Student: How does an antibody grip a surface where acidic side chains surround a patch of aromatic and aliphatic ones? That is the problem at this site on large ribosomal subunit protein eL22.

The target sequence is: MGKQTVFKKGGKTQKKIALKYTINCKLPIEDNVIVLNDFENFLKQRIKVDGKAGNLGSSVTVSKDSQSVVVQSSIPFSKRYLKYLSKKYLKKQELKEYLRVVATGKNNYELRYFNIQNDEAAE

The starting Fv is: VH: EVQLQQSGGELAKPGASVKMSCKSSGYFSLIFPTHWAKQAAGAGLEWIGYITLLRGKTAYNAAFKGKATLAADKSSSTAYMAAAALTSEDSAVYYCARSRGSRLNYWGQGTTLTVSS VL: DVLMTQAPLTLPVSLGDQASISCRSSQALLDENGNNLLEWYLQKPGQSPALLIYKASNRYSGVPDRFSGSGSGTDFTLKISRVEAEDLGVYYCFQSLNESPTFGGGTKLEIK

The predicted pose of the binder on its target:
Amino acid sequence: MGKQTVFKKGGKTQKKIALKYTINCKLPIEDNVIVLNDFENFLKQRIKVDGKAGNLGSSVTVSKDSQSVVVQSSIPFSKRYLKYLSKKYLKKQELKEYLRVVATGKNNYELRYFNIQNDEAAE
Amino acid sequence: EVQLQQSGGELAKPGASVKMSCKSSGYFSLIFPTHWAKQAAGAGLEWIGYITLLRGKTAYNAAFKGKATLAADKSSSTAYMAAAALTSEDSAVYYCARSRGSRLNYWGQGTTLTVSS
Amino acid sequence: DVLMTQAPLTLPVSLGDQASISCRSSQALLDENGNNLLEWYLQKPGQSPALLIYKASNRYSGVPDRFSGSGSGTDFTLKISRVEAEDLGVYYCFQSLNESPTFGGGTKLEIK
């Protein structure tokens, strides 16, 4: 669950959702294993709003920041849902055996390689 | 340690085609790009393109489009480069290299192509 | 395409000399993270190229500390503080910023 911000407006208190999640993709982008724009577009197409995918409206935005994908939401949007979609992307790219989605902070994920040392170590 | 083993030298006639191979070790060689470069005698290195073995994604130097074709066999962890309509200008040593972080960390030993005149 | 221009084309030296090789790119090689995506490779006589320097100034594993890379943007330099016989060969700079990486023309380091 993301964080909530409460604002006062005209003497009434209104509850407002402002969620921001990041997925750091530095390693696989630098290795030419994934294309950041492709991942961004996948998320734009697969995130459901009101049970419908492919049309985010103004409630959810997907953008890029450096070598990360950024998802912002004014509606309820779980961190776990983002992990699920990211794993779907890796499966579509045939990368699920190579990359995992690792939580690196309250609102942050990172794509990391499984067992990369086995490939680089001398036998 | 990742090792790249290239196929043996080739002698070809003008107008013929050739296909050379680059077998890579290491589990991650399927997803990290395999690059190809040309080095004609007395000349520098020219980048040809890359291919990923698992999904067959390619990128080419525009100068080599129509001359070089990259292919992969993921089951044998082997990249291939084919060249057609050979001329004496195609005579060169051809290298494969596998990248990490866009760095060409591992290089094959080279395949010498000689196109007779 | 990014044009990579090296100077000099041939650099004759005596063993123990300091050597300096220049590489200039037709556009800046700085990525969005502040890294200069410029590498140096050495091809010793009869051998395949080998990586020396990446991100303009980082020595690759096993590269002696007499090799140093510097520069930013469009101007880059490789220095060898004291040339040894094993350093002889052709040095190439290489940019990897975009989808069409390019090599410089090479600089041959040879004995006077």

Tutor: Broadly, it must cover the nonpolar patch without stranding charges away from water or a partner. Every structure and binding outcome here is computed, and none has been measured. Numbering runs sequentially along each chain, rather than by an antibody scheme.

At the start, heavy Tyr27, Phe28, Ile31 and Phe32 in CDR-H1 cover target Val33, Leu95, Tyr98, Tyr113 and Ile116. In CDR-H3, heavy Arg98 pairs with target Asp119, and heavy Arg100 with target Asp31 and Glu120.

Student: What happens in the first trial, heavy p.Tyr27Ala/p.Phe28Val?

Tutor: It is a much poorer predicted binder, with no reliable pose. Both original rings lie against target Tyr98, and heavy Phe28 also reaches target Tyr113 and Ile116. Smaller side chains probably leave that patch uncovered.

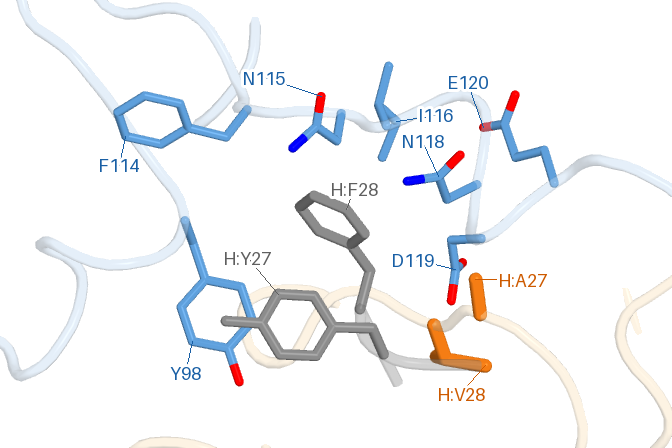
Heavy p.Tyr27Ala/p.Phe28Val is overlaid on the earlier pose near target Tyr98 and Ile116, with old side chains gray, new ones orange and target residues blue. Dashes in these pictures mark polar contacts in a single prediction; the text goes by what most predictions agree on, which may be fewer bonds.

Student: And heavy p.Tyr27Asn/p.Arg100Val?

Tutor: This is expected to hurt badly, and the placement becomes uncertain. Asparagine offers target Tyr98 no ring, and valine cannot form arginine's salt bridges. Either loss could be responsible.

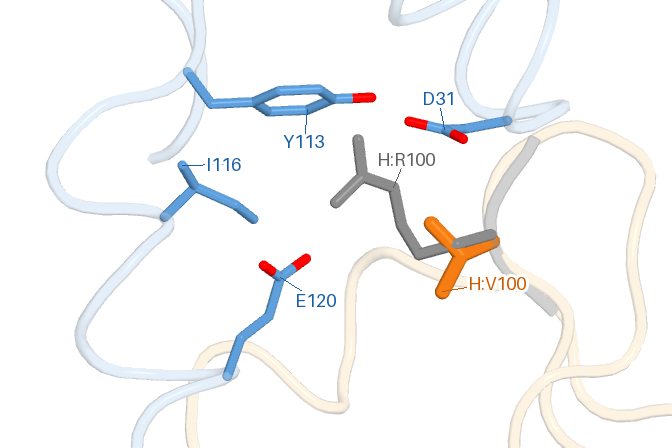
Heavy p.Arg100Val is overlaid on the earlier pose beside target Asp31 and Glu120.

Student: What about heavy p.Ser29Asn/p.Pro33Arg, both in CDR-H1?

Tutor: That is a far better predicted binder and becomes the current lead. Heavy Pro33 only grazes target Asp31 and Asn32, whereas arginine rests against Asn32. Position 29 gives up a faint touch on target Asp119. Heavy Phe28 trades several contacts for target Glu120, whose backbone now hydrogen-bonds to heavy Arg100. Added positive charge may suit this acidic region, but neither substitution is tested alone.

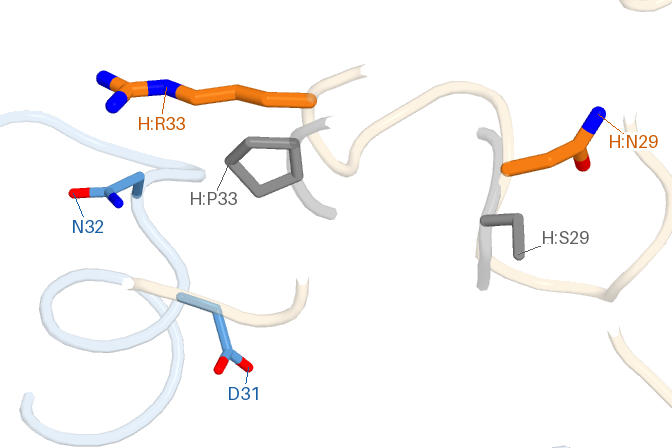
Heavy p.Ser29Asn/p.Pro33Arg is shown with target Asp31 and Asn32.

Student: On that lead, what does heavy p.Phe28Gln/p.Gly101Tyr do?

Tutor: It is expected to hurt greatly, leaving no dependable pose. Glutamine replaces the ring against target Tyr98 and Tyr113 with a polar group. In CDR-H3, the glycine backbone hydrogen-bonds to target Asn32, a close approach that tyrosine may obstruct.

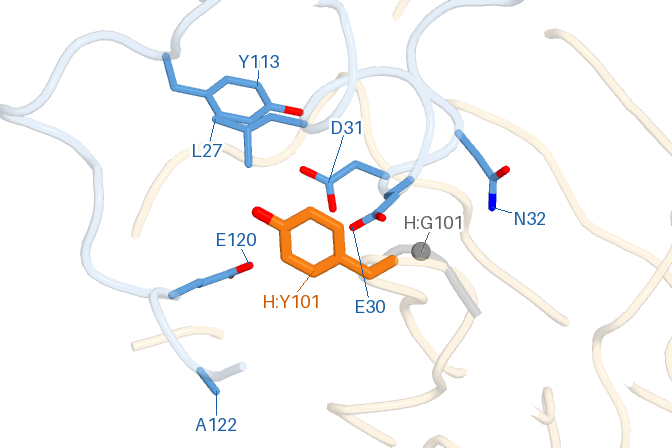
Heavy p.Gly101Tyr is overlaid on the earlier pose near target Glu30, Asp31 and Asn32.

Student: How does heavy p.Tyr27His/p.Ser99Ala/p.Asn105Ile fare?

Tutor: It is a better predicted binder, and all three substitutions carry forward. Histidine keeps tyrosine's contact with target Tyr98 and its hydrogen bond to the Glu97 backbone, losing Gln117 but bonding through its own backbone to Asp119. The two CDR-H3 positions make no lasting target contact before or after, though they might shape the loop. Heavy Phe28 and Phe32 gain target Ile116, and heavy Tyr106 bonds to the target Ala121 backbone. The credit cannot be divided.

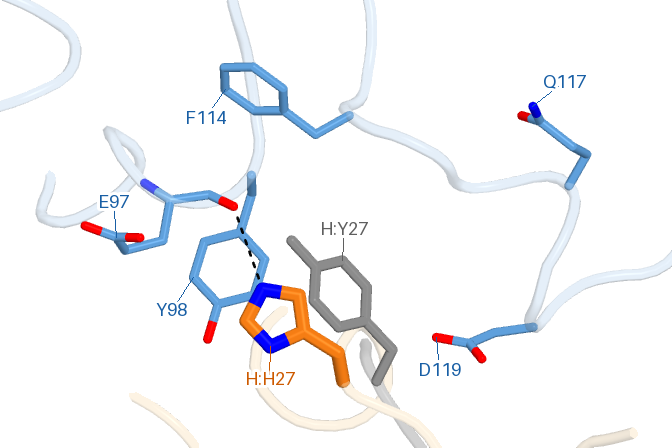
Heavy p.Tyr27His is shown with target Glu97, Tyr98 and Asp119.

Student: And heavy p.Ile31Arg/p.Gly101Glu/p.Tyr106Thr?

Tutor: The result is a much poorer predicted binder that cannot be placed with confidence. Arginine brings charge where isoleucine nestles against target Val33, Leu95 and Tyr98. Glutamate would approach target Glu30 and Asp31, and threonine is probably too short for the bond to target Ala121.

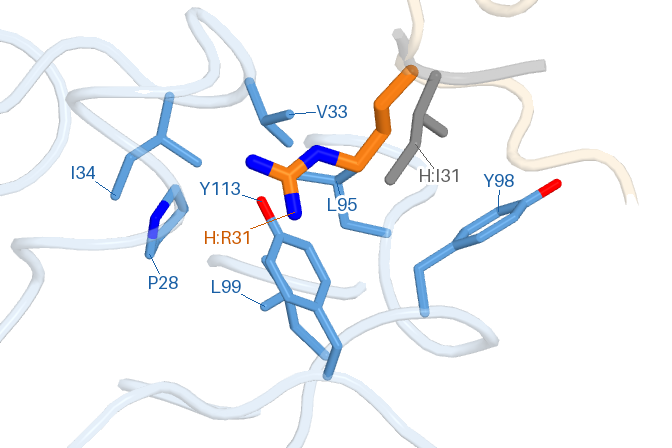
Heavy p.Ile31Arg is overlaid on the earlier pose among target Val33, Leu95 and Tyr98.

Student: What comes of heavy p.Arg100Glu with light p.Tyr54Trp?

Tutor: Together they are expected to hurt severely. The salt bridge to target Asp31 gives way to a glancing contact between like charges. The light framework position loses only a faint touch on target Glu123, so the charge reversal seems the likelier cause.

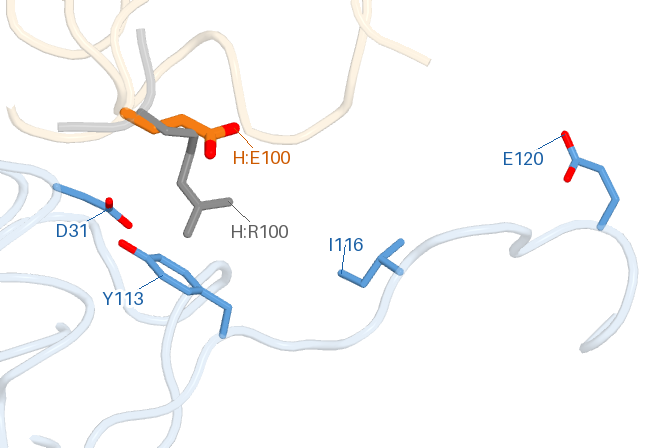
Heavy p.Arg100Glu is shown with target Asp31 and Glu120.

Student: How about heavy p.Phe28Leu/p.Arg98Gly?

Tutor: Predicted binding is far poorer. Leucine keeps target Tyr98, Tyr113 and Ile116 but misses Phe114. Glycine removes the salt bridge that heavy Arg98 now makes with target Glu120, and heavy His27 loses its hydrogen bonds. Preserving nonpolar character at 28 does not rescue this pair.

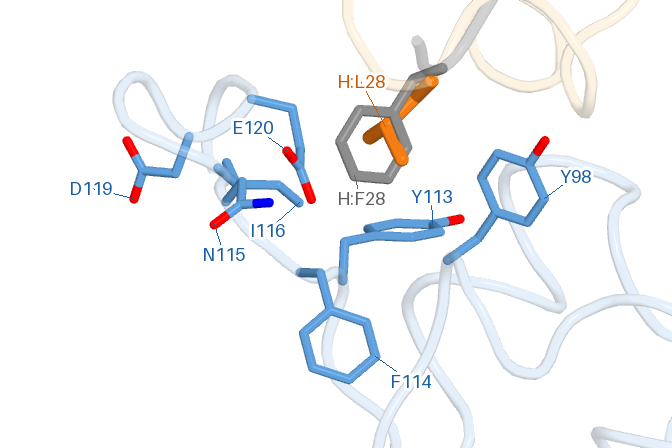
Heavy p.Phe28Leu is shown with target Tyr98, Tyr113, Phe114 and Ile116.

Student: And heavy p.Ile31Phe/p.Arg33Asn/p.Gly101His?

Tutor: This too is a much poorer predicted binder, without a trustworthy pose. Phenylalanine may be too bulky between target Val33 and Leu95, asparagine shortens the reach toward target Asn32, and histidine may crowd glycine's spot.

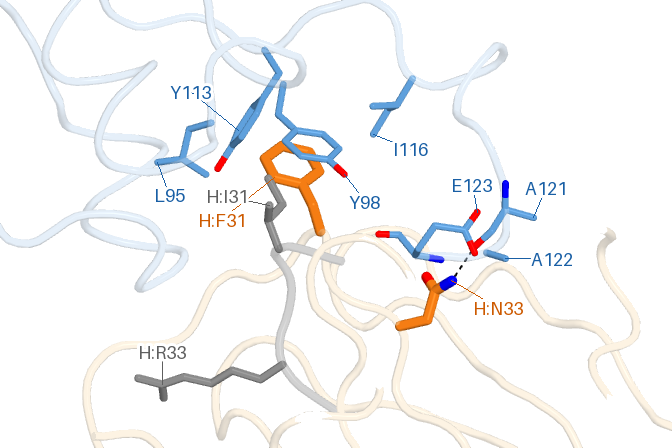
Heavy p.Ile31Phe/p.Arg33Asn is shown with target residues including Leu95, Tyr98 and Tyr113.

Student: What does heavy p.Leu30Phe with light p.Tyr54His give?

Tutor: A poorer predicted binder. Faint contacts with target Tyr98 and Glu123, respectively, disappear, so the new CDR-H1 ring finds no partner. Heavy Tyr106 also loses its hydrogen bond, but with gains elsewhere, the contacts explain little.

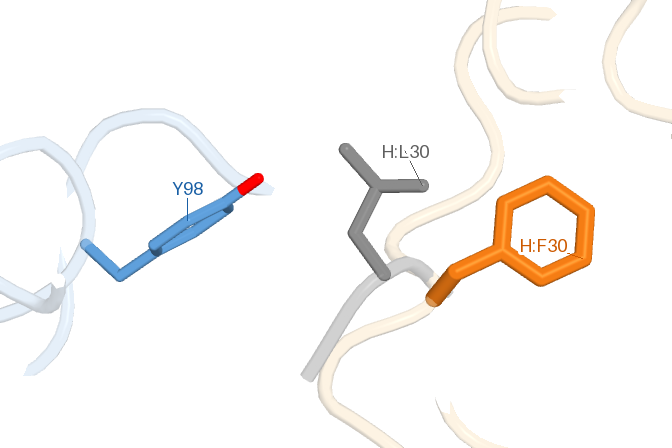
Heavy p.Leu30Phe is shown near target Tyr98.

Student: What about heavy p.Phe28Met/p.Ile31Arg/p.Arg55Tyr?

Tutor: These are expected to hurt a great deal, and no convincing pose emerges. The nonpolar patch loses a ring and faces a charge, both probably costly. In CDR-H2, tyrosine replaces an arginine that hydrogen-bonds to target Gln93 and pairs with Glu94.

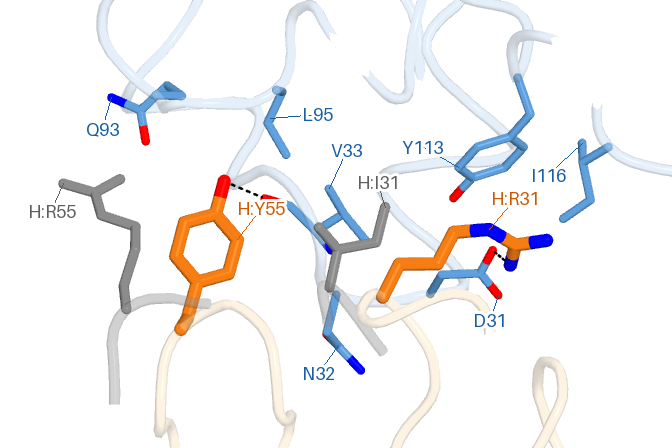
Heavy p.Ile31Arg/p.Arg55Tyr is shown with target Val33, Gln93 and Leu95.

Student: And heavy p.His27Ala with light p.Tyr60Ile?

Tutor: That variant is a poorer predicted binder. Alanine only brushes target Tyr98 and lacks the bonds to Glu97 and Asp119, suggesting that a ring helps here. The CDR-L2 substitution loses just a marginal contact with target Glu123.

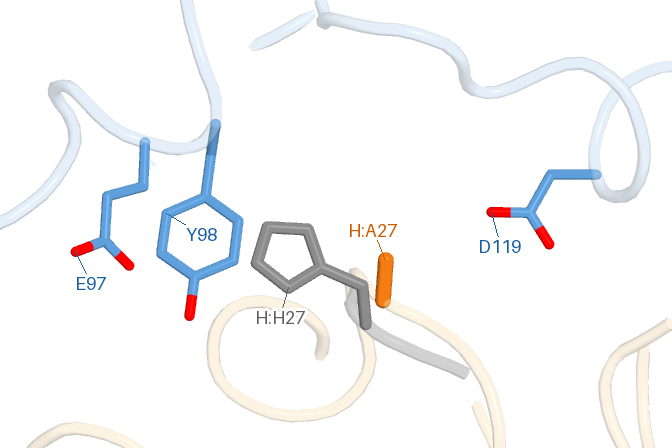
Heavy p.His27Ala is shown with target Glu97, Tyr98 and Asp119.

Student: How does heavy p.Phe32Tyr with light p.Tyr60Phe do?

Tutor: It is expected to hurt. Heavy Tyr32 keeps target Asp31 and Val33 but loses Tyr113 and Ile116, perhaps because its hydroxyl fits that nonpolar corner poorly. Heavy Arg98 and Tyr106 lose their polar links, while light Phe60 remains peripheral.

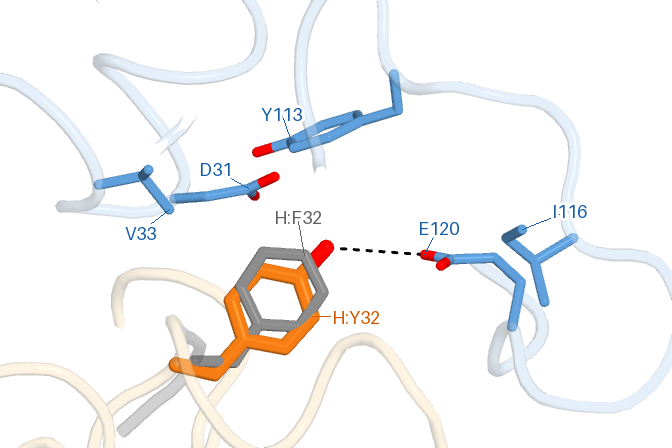
Heavy p.Phe32Tyr is shown with target Asp31, Val33, Tyr113 and Ile116.

Student: And heavy p.Arg33Gly/p.Arg98Tyr/p.Gly101Asp?

Tutor: Here the predicted binder is far poorer, with its position unresolved. The arginines meeting target Asn32 and Glu120 go, and an acid arrives near target Glu30 and Asp31. Charge mismatch is a plausible reason.

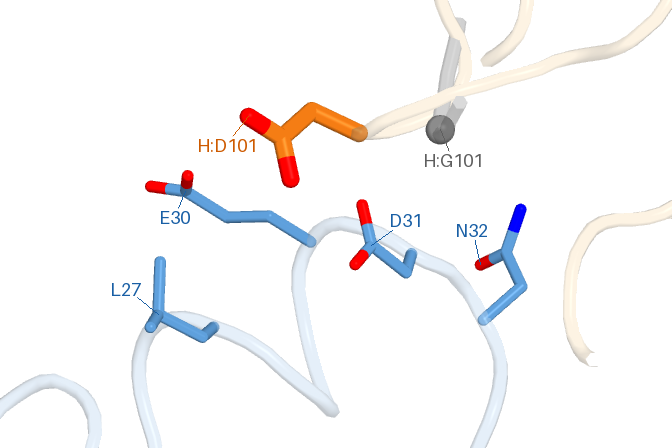
Heavy p.Gly101Asp is shown with target Glu30, Asp31 and Asn32.

Student: What follows from heavy p.Arg98Lys/p.Arg103Lys with light p.Tyr60Phe?

Tutor: The combination is expected to hurt, despite conserving charge. The CDR-H3 arginines pair with target Glu120 and Glu123, but neither lysine holds a contact. Arginine's reach and broad hydrogen-bonding tip may matter at one or both positions. Light position 60 still just skims target Glu123.

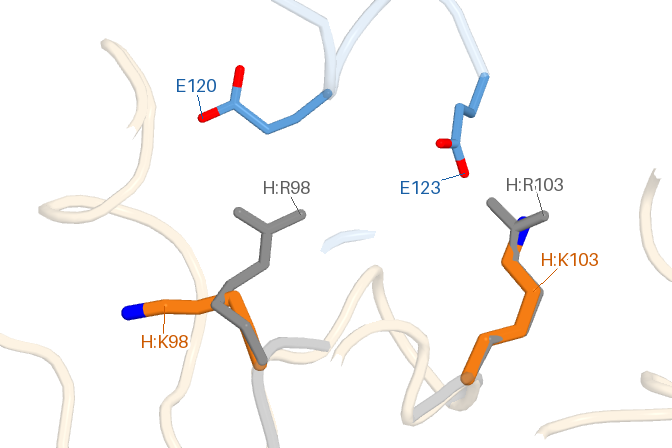
Heavy p.Arg98Lys/p.Arg103Lys is shown with target Glu120 and Glu123.

Student: And heavy p.Arg100Asp with light p.Tyr54Ile?

Tutor: It is a much poorer predicted binder. Again an acid replaces the partner of target Asp31 and scarcely meets it, while light position 54 loses its weak touch on target Glu123. Changing that light position without reversing the charge costs less in the earlier histidine trial, which points toward heavy position 100.

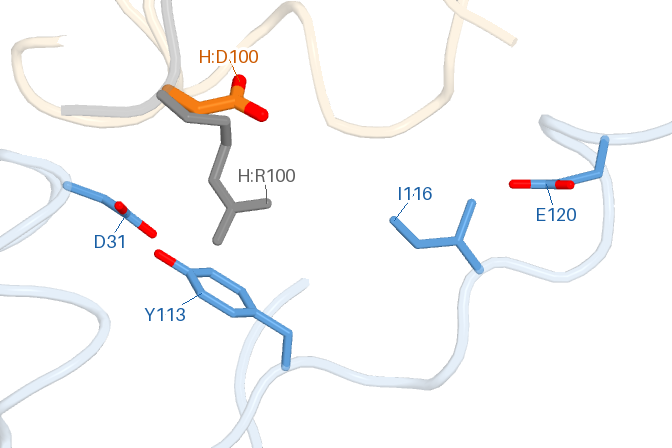
Heavy p.Arg100Asp is shown with target Asp31 and Glu120.

Student: What does heavy p.His27Tyr/p.Arg55Asn/p.Arg103Lys do?

Tutor: Predicted binding is essentially unchanged, so the current lead stays. Tyrosine reproduces histidine's contacts. Asparagine lets go of target Gln93 and Glu94, though heavy framework Lys74 picks up Glu94, and the new lysine only grazes target Glu123. These two arginines therefore look replaceable, casting more suspicion on position 98 in the earlier lysine trial.

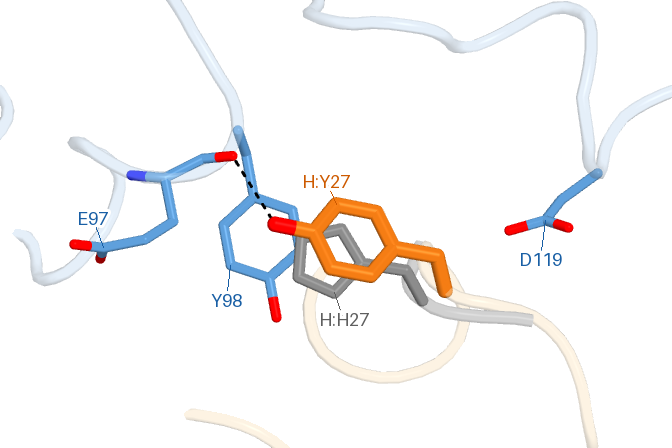
Heavy p.His27Tyr is shown with target Glu97, Tyr98 and Asp119.

Student: Which design is best overall?

Tutor: The one carrying heavy p.Tyr27His/p.Ser29Asn/p.Pro33Arg/p.Ser99Ala/p.Asn105Ile, with the light chain unchanged. It is a far better predicted binder than the start, with a confidently modelled interface.

Its sequence is: VH: EVQLQQSGGELAKPGASVKMSCKSSGHFNLIFRTHWAKQAAGAGLEWIGYITLLRGKTAYNAAFKGKATLAADKSSSTAYMAAAALTSEDSAVYYCARARGSRLIYWGQGTTLTVSS VL: DVLMTQAPLTLPVSLGDQASISCRSSQALLDENGNNLLEWYLQKPGQSPALLIYKASNRYSGVPDRFSGSGSGTDFTLKISRVEAEDLGVYYCFQSLNESPTFGGGTKLEIK

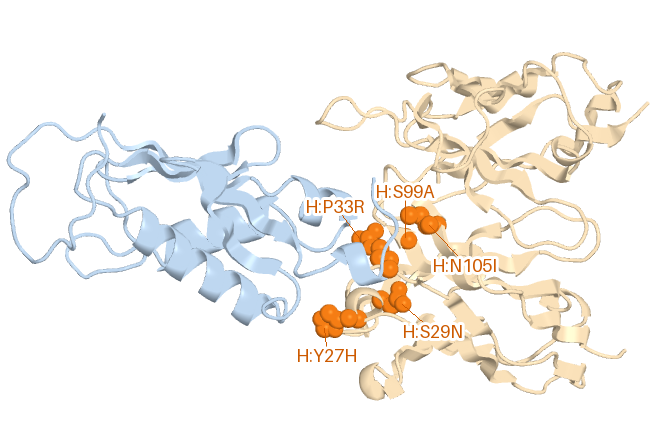
The whole final complex shows the target in pale blue, the binder in pale orange and side chains differing from the start as orange spheres.

Student: So what does this target want from a binder?

Tutor: The predictions favor a largely nonpolar CDR-H1 backed by positive charge, although every trial combines substitutions, so single-position preferences are inferences. On the heavy chain, they favor histidine or tyrosine at 27 against target Tyr98, phenylalanine at 28 and 32 against target Tyr113 and Ile116, and isoleucine at 31 against target Val33 and Leu95. Heavy Arg33 meets target Asn32, while heavy Arg98 and Arg100 pair with target Glu120 and Asp31. Heavy 55 and 103 seem more forgiving, and the light chain stays at the rim.

The predictions discourage shrinking the rings, putting charge or extra bulk at heavy 31, replacing heavy Gly101, and bringing acids toward target Glu30 and Asp31.